# Substitutions in a nanobody designed against Lentisphaera coproporphyrinogen III oxidase

The target is coproporphyrinogen III oxidase from Lentisphaera, possibly a single domain of it.

Target sequence: MKLFYTLISLLSVQLISAEDAKPSFSEFILGKWEFDIPNAIKEQEKGLKKELPEKLKDQVRAQLEGATVIIKKDEIEVLLIASEKKLKYTVKEVGPNYIKTSITYPLGGVESRTFIYENNLLYIREGNKNYMILKKPTKQ

Starting nanobody, numbered sequentially along the chain: QVQLQESGGGLVQPGGSLRLSCAASGDIDNLFILGWYRQSPGKQRELVATILAFMPISHVYSVKGRFTISRENAKNAWYLQMNSLKPEDTGVYYCHATNVDDDESWGQGTQVTVSS

Predicted complex (target, then binder):
Amino acid sequence: MKLFYTLISLLSVQLISAEDAKPSFSEFILGKWEFDIPNAIKEQEKGLKKELPEKLKDQVRAQLEGATVIIKKDEIEVLLIASEKKLKYTVKEVGPNYIKTSITYPLGGVESRTFIYENNLLYIREGNKNYMILKKPTKQ
Amino acid sequence: QVQLQESGGGLVQPGGSLRLSCAASGDIDNLFILGWYRQSPGKQRELVATILAFMPISHVYSVKGRFTISRENAKNAWYLQMNSLKPEDTGVYYCHATNVDDDESWGQGTQVTVSS
Repeated sequence: MKLFYTLISLLSVQLISAEDAKPSFSEFILGKWEFDIPNAIKEQEKGLKKELPEKLKDQVRAQLEGATVIIKKDEIEVLLIASEKKLKYTVKEVGPNYIKTSITYPLGGVESRTFIYENNLLYIREGNKNYMILKKPTKQ
Repeated sequence: QVQLQESGGGLVQPGGSLRLSCAASGDIDNLFILGWYRQSPGKQRELVATILAFMPISHVYSVKGRFTISRENAKNAWYLQMNSLKPEDTGVYYCHATNVDDDESWGQGTQVTVSS
């Protein structure tokens, strides 16, 4: 944590400055994300063990293309073309490339989810099931 | 095969609210697209809102922001919250689902009447 040692003392900086504390994973994931639509489709096909009909793939593209996901400290905001949704989450455990959370839905449901970053993608999953697969926005 | 059952329809005054519920039973693990349609007297059935079953999000069909579809995975149900209702919203509301093979299932419909 870079700010941690800037605030504490110059004496501790020399032992830690070569390994400046990076933000925790819960801070790393903050910000703007987009859906990785090809992998979202592959994830559904993996569970089915067959290819989705092209019409259904088109529906996935139509709903997710152009959508923005903004991850905030305790909230995920999903901005679709015609709507938005906010999902509250509480961090339960922090690892080097993951957090374990509880997500609370507006109608009161609570589900456990792990946010994990691998291969430049952010997965929001439970066990082996990926509910969201996100990528950093392309610059436009 | 999937069975869909609507509930929550009825008579409401203009400006009022209703919450429709769709309960699904049968082969529900293969549902892919969930939705609501409506049919007003003398008109074709029209799409109100849909969501992707695998997403933990709701999709709002922009009836000028007055209607919201939502889903609750644990209950195998999805909902249509209808606010600021107008007489033009009167009609039969159907829940609808498409499975992963593009097979469609329809509920029997629930009447919504907006009248003073």

All structures and effects on binding are computed estimates that no experiment has tested.

## p.Leu52Gly + p.Asp101Asn

The starting design serves as the current lead. Its CDR2 residue Leu52 rests against helical target residues Val60, Gln63 and Leu64, and its CDR3 residue Asp101 forms a salt bridge with target Lys50. This variant ranks far worse and is discarded.

No reliable pose emerges. Glycine removes a hydrophobic side chain and asparagine removes a charge, and either loss could be responsible.

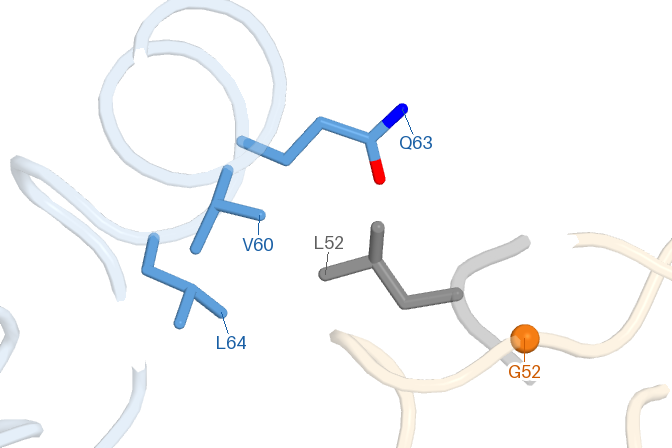
The p.Leu52Gly site with target Val60, Gln63 and Leu64, showing the old side chain in gray, the new residue in orange and the target in blue. Throughout, dashed lines are the polar contacts of just the one model drawn; the description keeps to bonds found in a majority of the models.

## p.Met55Ile + p.Pro56Phe

In CDR2, Met55 contacts target Phe35 and Leu64, while Pro56 lies against target Leu87 and Met132. The variant comes out behind in the prediction.

Its placement is uncertain. Both replacements are hydrophobic, so shape may be the problem: isoleucine branches near the backbone, and phenylalanine is much bulkier than proline.

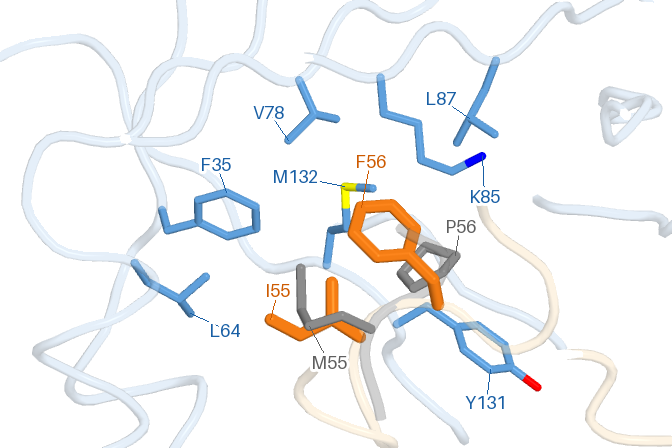
The p.Met55Ile and p.Pro56Phe sites near target Phe35, Leu64, Leu87 and Met132.

## p.Ile33Phe + p.Asp102Gln + p.Glu104Ile

Ile33 in CDR1 touches target Gln59. In CDR3, Asp102 pairs with target Lys55, and Glu104 has no steady partner. These substitutions are predicted to destabilize the complex greatly.

The binder has no dependable pose. Crowding at position 33 and the removal of acidic groups near a lysine-bearing helix are both possible causes.

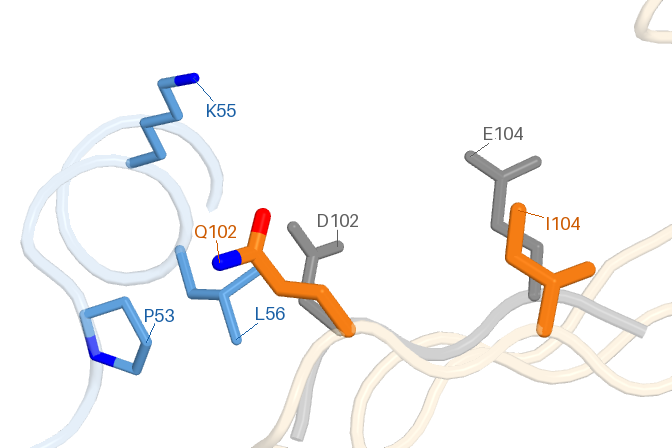
The p.Asp102Gln and p.Glu104Ile sites with target Pro53, Lys55 and Leu56.

## p.Ile51Val + p.Leu52Trp

Binder Ile51 only grazes target Gln63, whereas Leu52 sits against target Val60, Gln63 and Leu64. The variant is far inferior by the score.

No convincing complex is modelled. Tryptophan may be too large for this helix face, although the valine could also contribute.

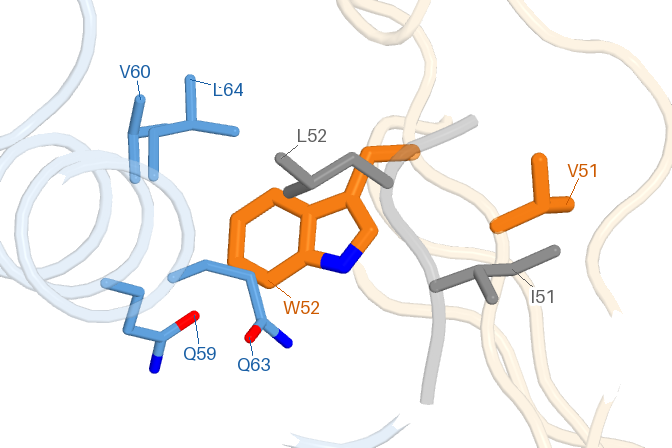
The p.Ile51Val and p.Leu52Trp sites beside target Val60, Gln63 and Leu64.

## p.Leu52Tyr + p.Phe54Leu

Binder Leu52 and Phe54 share target Val60, with Leu52 also reaching target Gln63 and Leu64, and Phe54 reaching target Gln44. The modelled interface deteriorates sharply.

The pose is again unresolved. Glycine, tryptophan and tyrosine at position 52 all accompany large losses, suggesting that leucine's size suits the site, though none is tested alone.

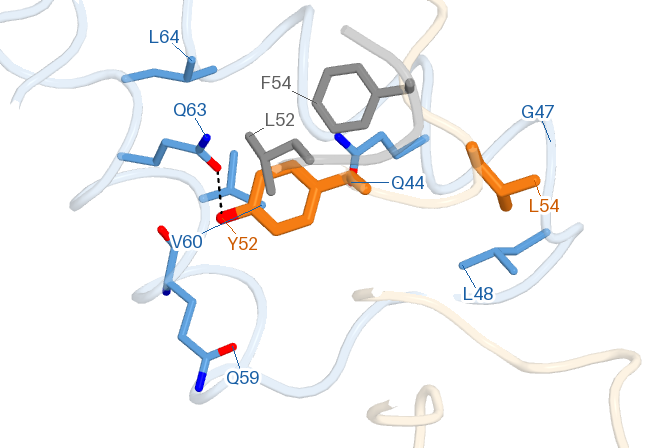
The p.Leu52Tyr and p.Phe54Leu sites with target Gln44, Val60, Gln63 and Leu64.

## p.Ser58Glu + p.Val100Ile + p.Asp102Lys

Ser58 in CDR2 hydrogen-bonds to target Lys85. In CDR3, Val100 contacts target Leu48 and Leu52, and Asp102 pairs with target Lys55. The variant falls far behind in the prediction.

Its contacts cannot be assigned reliably. Repulsion between the new lysine and target Lys55 is plausible, but is not separable from the other changes.

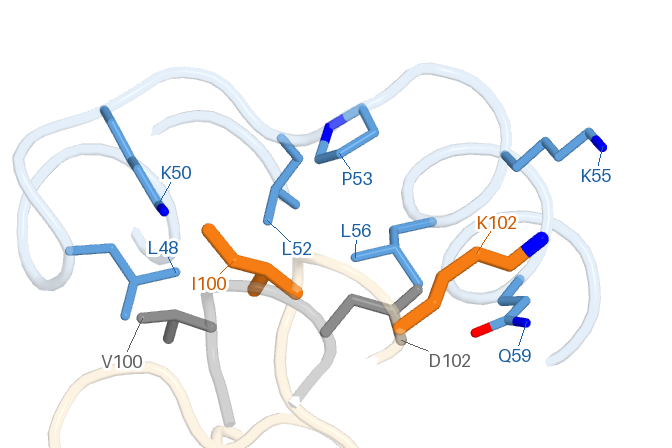
The p.Val100Ile and p.Asp102Lys sites near target Leu48, Leu52 and Lys55.

## p.Asn30His + p.Phe32Tyr

In CDR1, Asn30 brushes target Leu48, and Phe32 nestles among target Gln44, Leu52, Leu56 and Val60. The variant ranks worse than the current lead.

No trustworthy pose results. The tyrosine hydroxyl may be poorly accommodated in this mostly nonpolar patch.

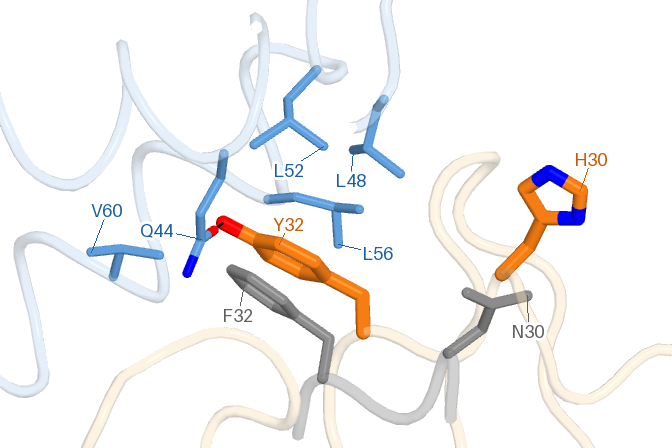
The p.Asn30His and p.Phe32Tyr sites with target Gln44, Leu48, Leu52, Leu56 and Val60.

## p.Pro56Arg + p.Ile57Leu

Binder Pro56 contacts target Leu87 and Met132, and Ile57 contacts target Val78, Leu80 and Lys85. The pair is predicted to stabilize the complex, and the variant becomes the current lead.

Arg56 now lies against target Tyr131, while Leu57 only skims target Met132. Binder Asp102 gains contact with target Leu56, Glu104 gains a salt bridge to target Lys55, and framework Val60 leaves target Ser83. These distant changes suggest that the binder reseats, perhaps helped by arginine's long side chain meeting the aromatic ring.

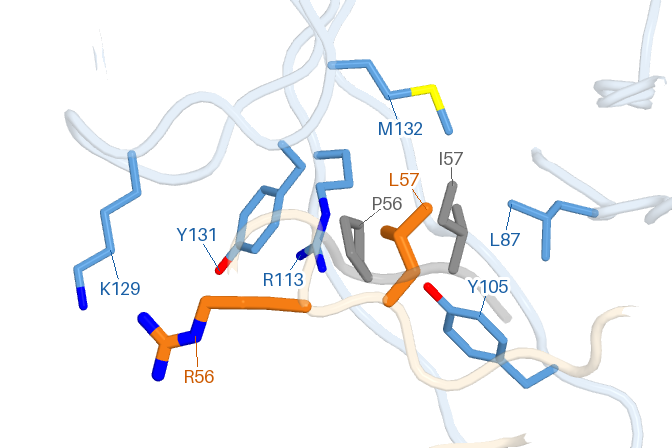
The p.Pro56Arg and p.Ile57Leu sites near target Leu87, Tyr131 and Met132, with the old binder superimposed on the new pose.

## p.Phe32Leu + p.Phe54Gly + p.Leu57Pro

Binder Phe32 contacts target Gln44, Leu52, Leu56 and Val60, and Phe54 shares target Gln44 and Val60. Leu57 lightly touches target Met132. By the score, the variant is greatly inferior.

The model finds no secure placement. Removing both rings probably strips packing from the target helices, and proline may also distort CDR2.

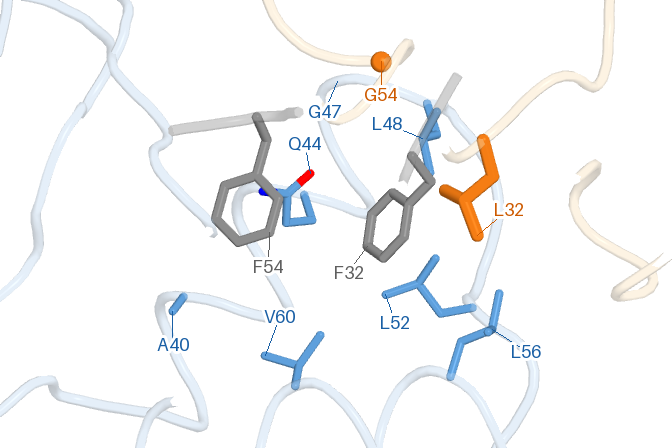
The p.Phe32Leu and p.Phe54Gly sites with target Gln44, Leu52, Leu56 and Val60.

## p.Ala53Val + p.Ser58Gly

In CDR2, Ala53 has no steady target contact, and Ser58 now only grazes target Tyr105 and Glu111. The modelled interface improves, making this variant the current lead.

Val53 remains without a partner, and Gly58 brushes target Lys85 and Tyr105. The gains lie nearby: binder Leu57 settles onto target Met132, framework Val60 meets target Leu107, and framework Ser62 forms a backbone-to-backbone hydrogen bond with target Glu84. Glycine may let the chain approach the target strand more closely, though valine could also reshape the loop.

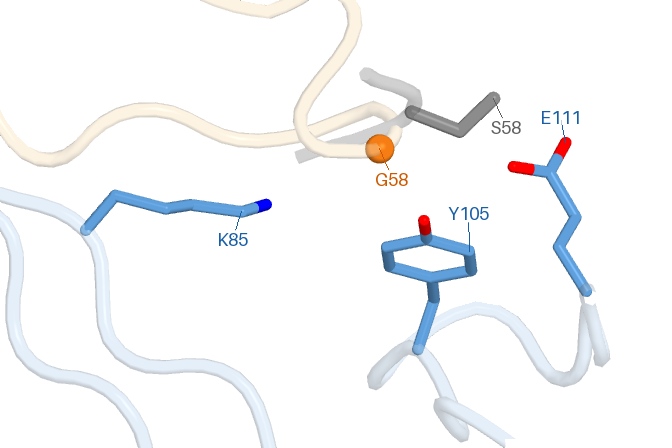
The p.Ser58Gly site with target Lys85, Tyr105 and Glu111.

## p.Leu34Ile + p.Met55Leu + p.Asp102Ala

Binder Leu34 makes no steady target contact, Met55 touches target Phe35 and Leu64, and Asp102 lies against target Pro53, Lys55 and Leu56. The variant comes out ahead in the prediction and becomes the current lead.

Ile34 has no partner, Leu55 retains target Phe35, and Ala102 keeps the same neighbors, whose nonpolar surfaces may suit a methyl group. Binder Leu47 and Thr50 gain contact with target Ala82, and Thr50 gains a backbone hydrogen bond to target Ser83. Binder Phe32 leaves target Leu52, Ile33 leaves target Gln59, and Lys64 loses its backbone bond to target Ala82. A closer fit to this target loop may explain the gain, but no single substitution can be credited.

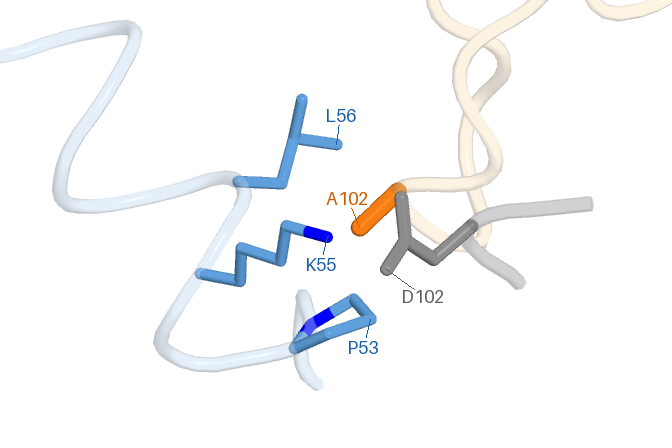
The p.Asp102Ala site with target Pro53, Lys55 and Leu56.

## p.Leu31Ile + p.Asn99Asp + p.Asp103Arg

Binder Leu31 in CDR1 and Asp103 in CDR3 lack steady target contacts, and Asn99 grazes target Leu56. The variant ranks about level with the current lead and is not retained.

Contacts are unchanged. These positions appear peripheral enough to tolerate altered charges.

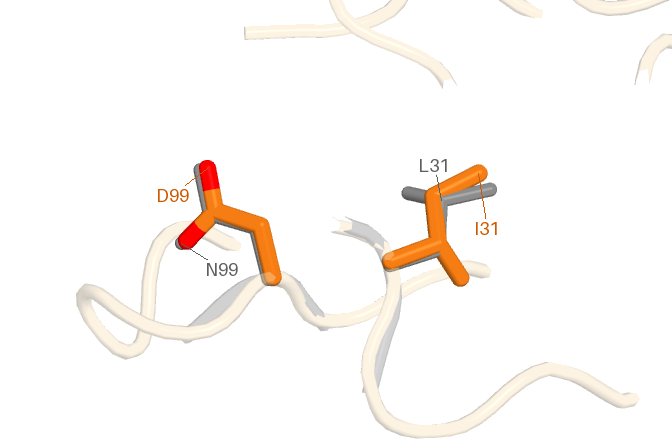
The p.Leu31Ile and p.Asn99Asp sites, with no target residue close enough to draw.

## p.Asn30Gly + p.Leu31Ile

Neither binder Asn30 nor Leu31 steadily touches the target. Predicted stability is essentially unchanged, and the current lead stands.

The replacements also lack partners. Binder Arg56 approaches the like-charged target Lys129, and Thr50 loses target Ala82, apparently at little cost.

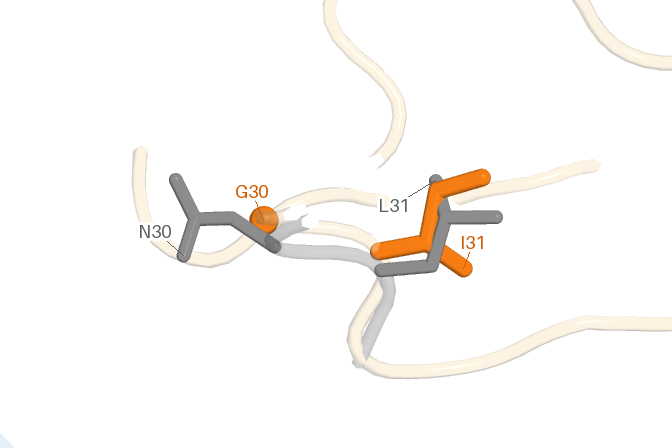
The p.Asn30Gly and p.Leu31Ile sites, with no target residue within drawing range.

## p.Phe54Val + p.Leu57Trp + p.Gly58Asn

Binder Phe54 covers target Gln44, Val60 and Leu64. Leu57 contacts target Val78 and Met132 and makes a backbone hydrogen bond to target Lys85, while Gly58 skims target Lys85 and Tyr105. The variant ranks far worse.

Val54 keeps only target Gln44, and Asn58 grazes target Lys85. Trp57 spreads across target Phe35, Val78, Lys85 and Met132, but its backbone bond is absent. Binder Thr50 loses target Ala82 and Ser83, and Leu52 loses target Leu80. The added bulk probably cannot compensate for lost helix packing and may displace the loop.

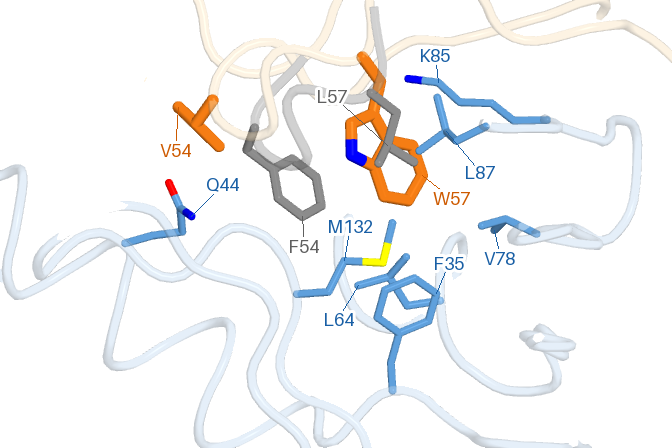
The p.Phe54Val and p.Leu57Trp sites with target Phe35, Gln44, Leu64, Val78, Lys85 and Met132.

## p.Asn30Gly + p.Asn99Asp

Binder Asn30 has no steady partner, and Asn99 lightly touches target Leu56. The prediction shows no clear difference, so neither substitution is kept.

Both positions behave as before, consistent with a peripheral role, although binder Ser62 stops packing against target Glu84.

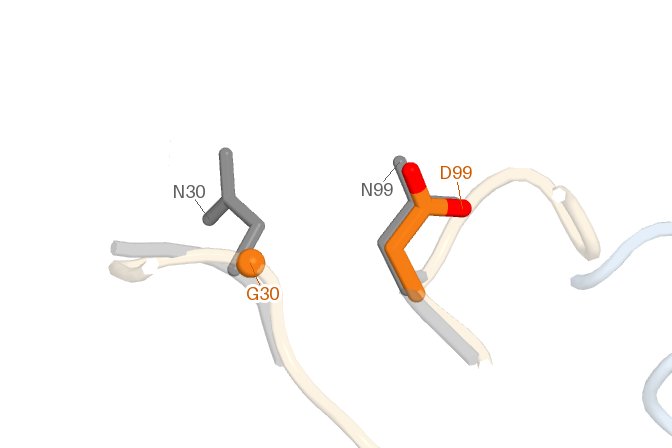
The p.Asn30Gly and p.Asn99Asp sites, with no target residue near enough to show.

## p.Asn30Gly + p.Asn99Asp + p.Ala102Gly

The preceding pair, at binder positions with little target contact, is joined by a substitution of Ala102, which rests on target Pro53, Lys55 and Leu56. The variant is comparable by the score, and the current lead remains.

Gly102 only brushes those residues and target Gln59, against which binder Thr98 now packs. The packing of binder Thr50 on target Ala82 and of Ser62 on target Glu84 is lost. Comparison with the preceding variant suggests that alanine's methyl group contributes little.

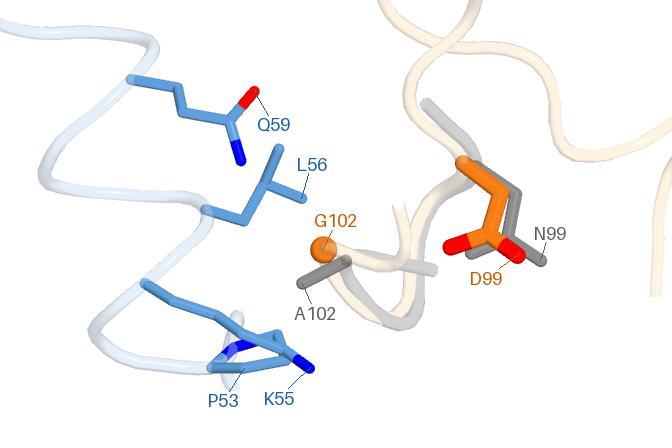
The p.Asn99Asp and p.Ala102Gly sites with target Pro53, Lys55, Leu56 and Gln59.

## p.Arg56Pro + p.Leu57Ile + p.Ala102Asp

These substitutions restore starting residues. Binder Arg56 contacts target Tyr131, Leu57 engages target Val78, Lys85 and Met132, and Ala102 touches target Pro53, Lys55 and Leu56. The reversions are predicted to destabilize the complex strongly.

Pro56 contacts target Tyr131 and Met132 and makes a backbone hydrogen bond with target Tyr105. Ile57 exchanges target Met132 for Leu87, and Asp102 keeps the same neighbors. These local contacts do not explain the decline. More telling may be that binder Leu47 and Thr50 release the target loop at Ala82 and Ser83.

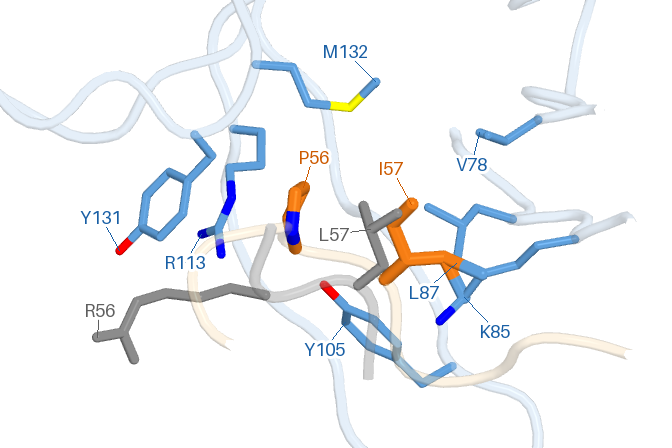
The p.Arg56Pro and p.Leu57Ile sites with target Val78, Lys85, Leu87, Tyr105, Tyr131 and Met132.

## p.Thr50Pro + p.Leu55Ile

Binder Thr50 contacts target Ala82 and makes a backbone hydrogen bond to target Ser83, while Leu55 touches target Phe35. The modelled interface deteriorates severely.

Ile55 retains target Phe35, but Pro50 meets target Gln63 instead of the loop. Binder Leu47 loses target Ala82, Leu52 loses target Leu80, and Leu57 loses its bond to target Lys85. Proline cannot donate a hydrogen bond and may disturb this region. Isoleucine could also contribute, since both variants carrying it at position 55 rank worse.

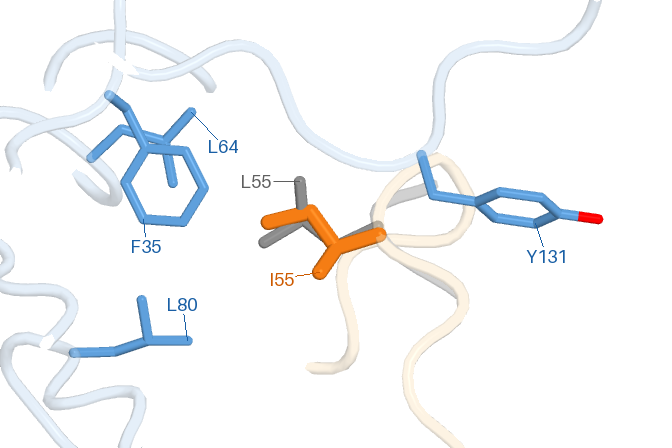
The p.Leu55Ile site with target Phe35, Leu64, Leu80 and Tyr131.

## Final design and target preferences

The best design ranks far better than the start and has a confidently predicted interface. It carries p.Leu34Ile + p.Ala53Val + p.Met55Leu + p.Pro56Arg + p.Ile57Leu + p.Ser58Gly + p.Asp102Ala.

Final sequence: QVQLQESGGGLVQPGGSLRLSCAASGDIDNLFIIGWYRQSPGKQRELVATILVFLRLGHVYSVKGRFTISRENAKNAWYLQMNSLKPEDTGVYYCHATNVDADESWGQGTQVTVSS

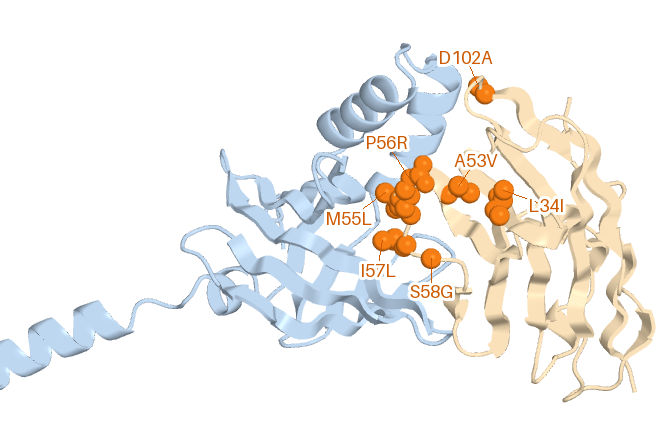
The final complex, with the target in pale blue, the binder in pale orange and side chains differing from the start as orange spheres.

Because substitutions are tested in groups, preferences at single positions remain inferences. Against the target helices, the predictions favor nonpolar side chains of matched size: phenylalanine at binder positions 32 and 54, and leucine at 52, together covering target Gln44, Leu56, Val60 and Leu64.

Along the target strands, they favor binder Leu55 against target Phe35, Arg56 against target Tyr131, and Leu57 against target Val78 and Met132, followed by a compact Gly58. Binder Leu47 and Thr50 hold the target loop at Ala82 and Ser83, while Leu57, Val60 and Ser62 make backbone hydrogen bonds with target Glu84 and Lys85.

In CDR3, the favored arrangement places Val100 against target Leu48, acidic residues at 101 and 104 opposite target Lys50 and Lys55, and alanine or glycine at 102. Binder positions 30, 31, 99 and 103 appear tolerant in the later designs.

The predictions disfavor shrinking the binder's phenylalanines, placing glycine or aromatic residues at 52, and introducing proline at 50 or lysine at 102. They also disfavor changes that pull the binder away from target residues 80 to 85, even when new contacts form elsewhere.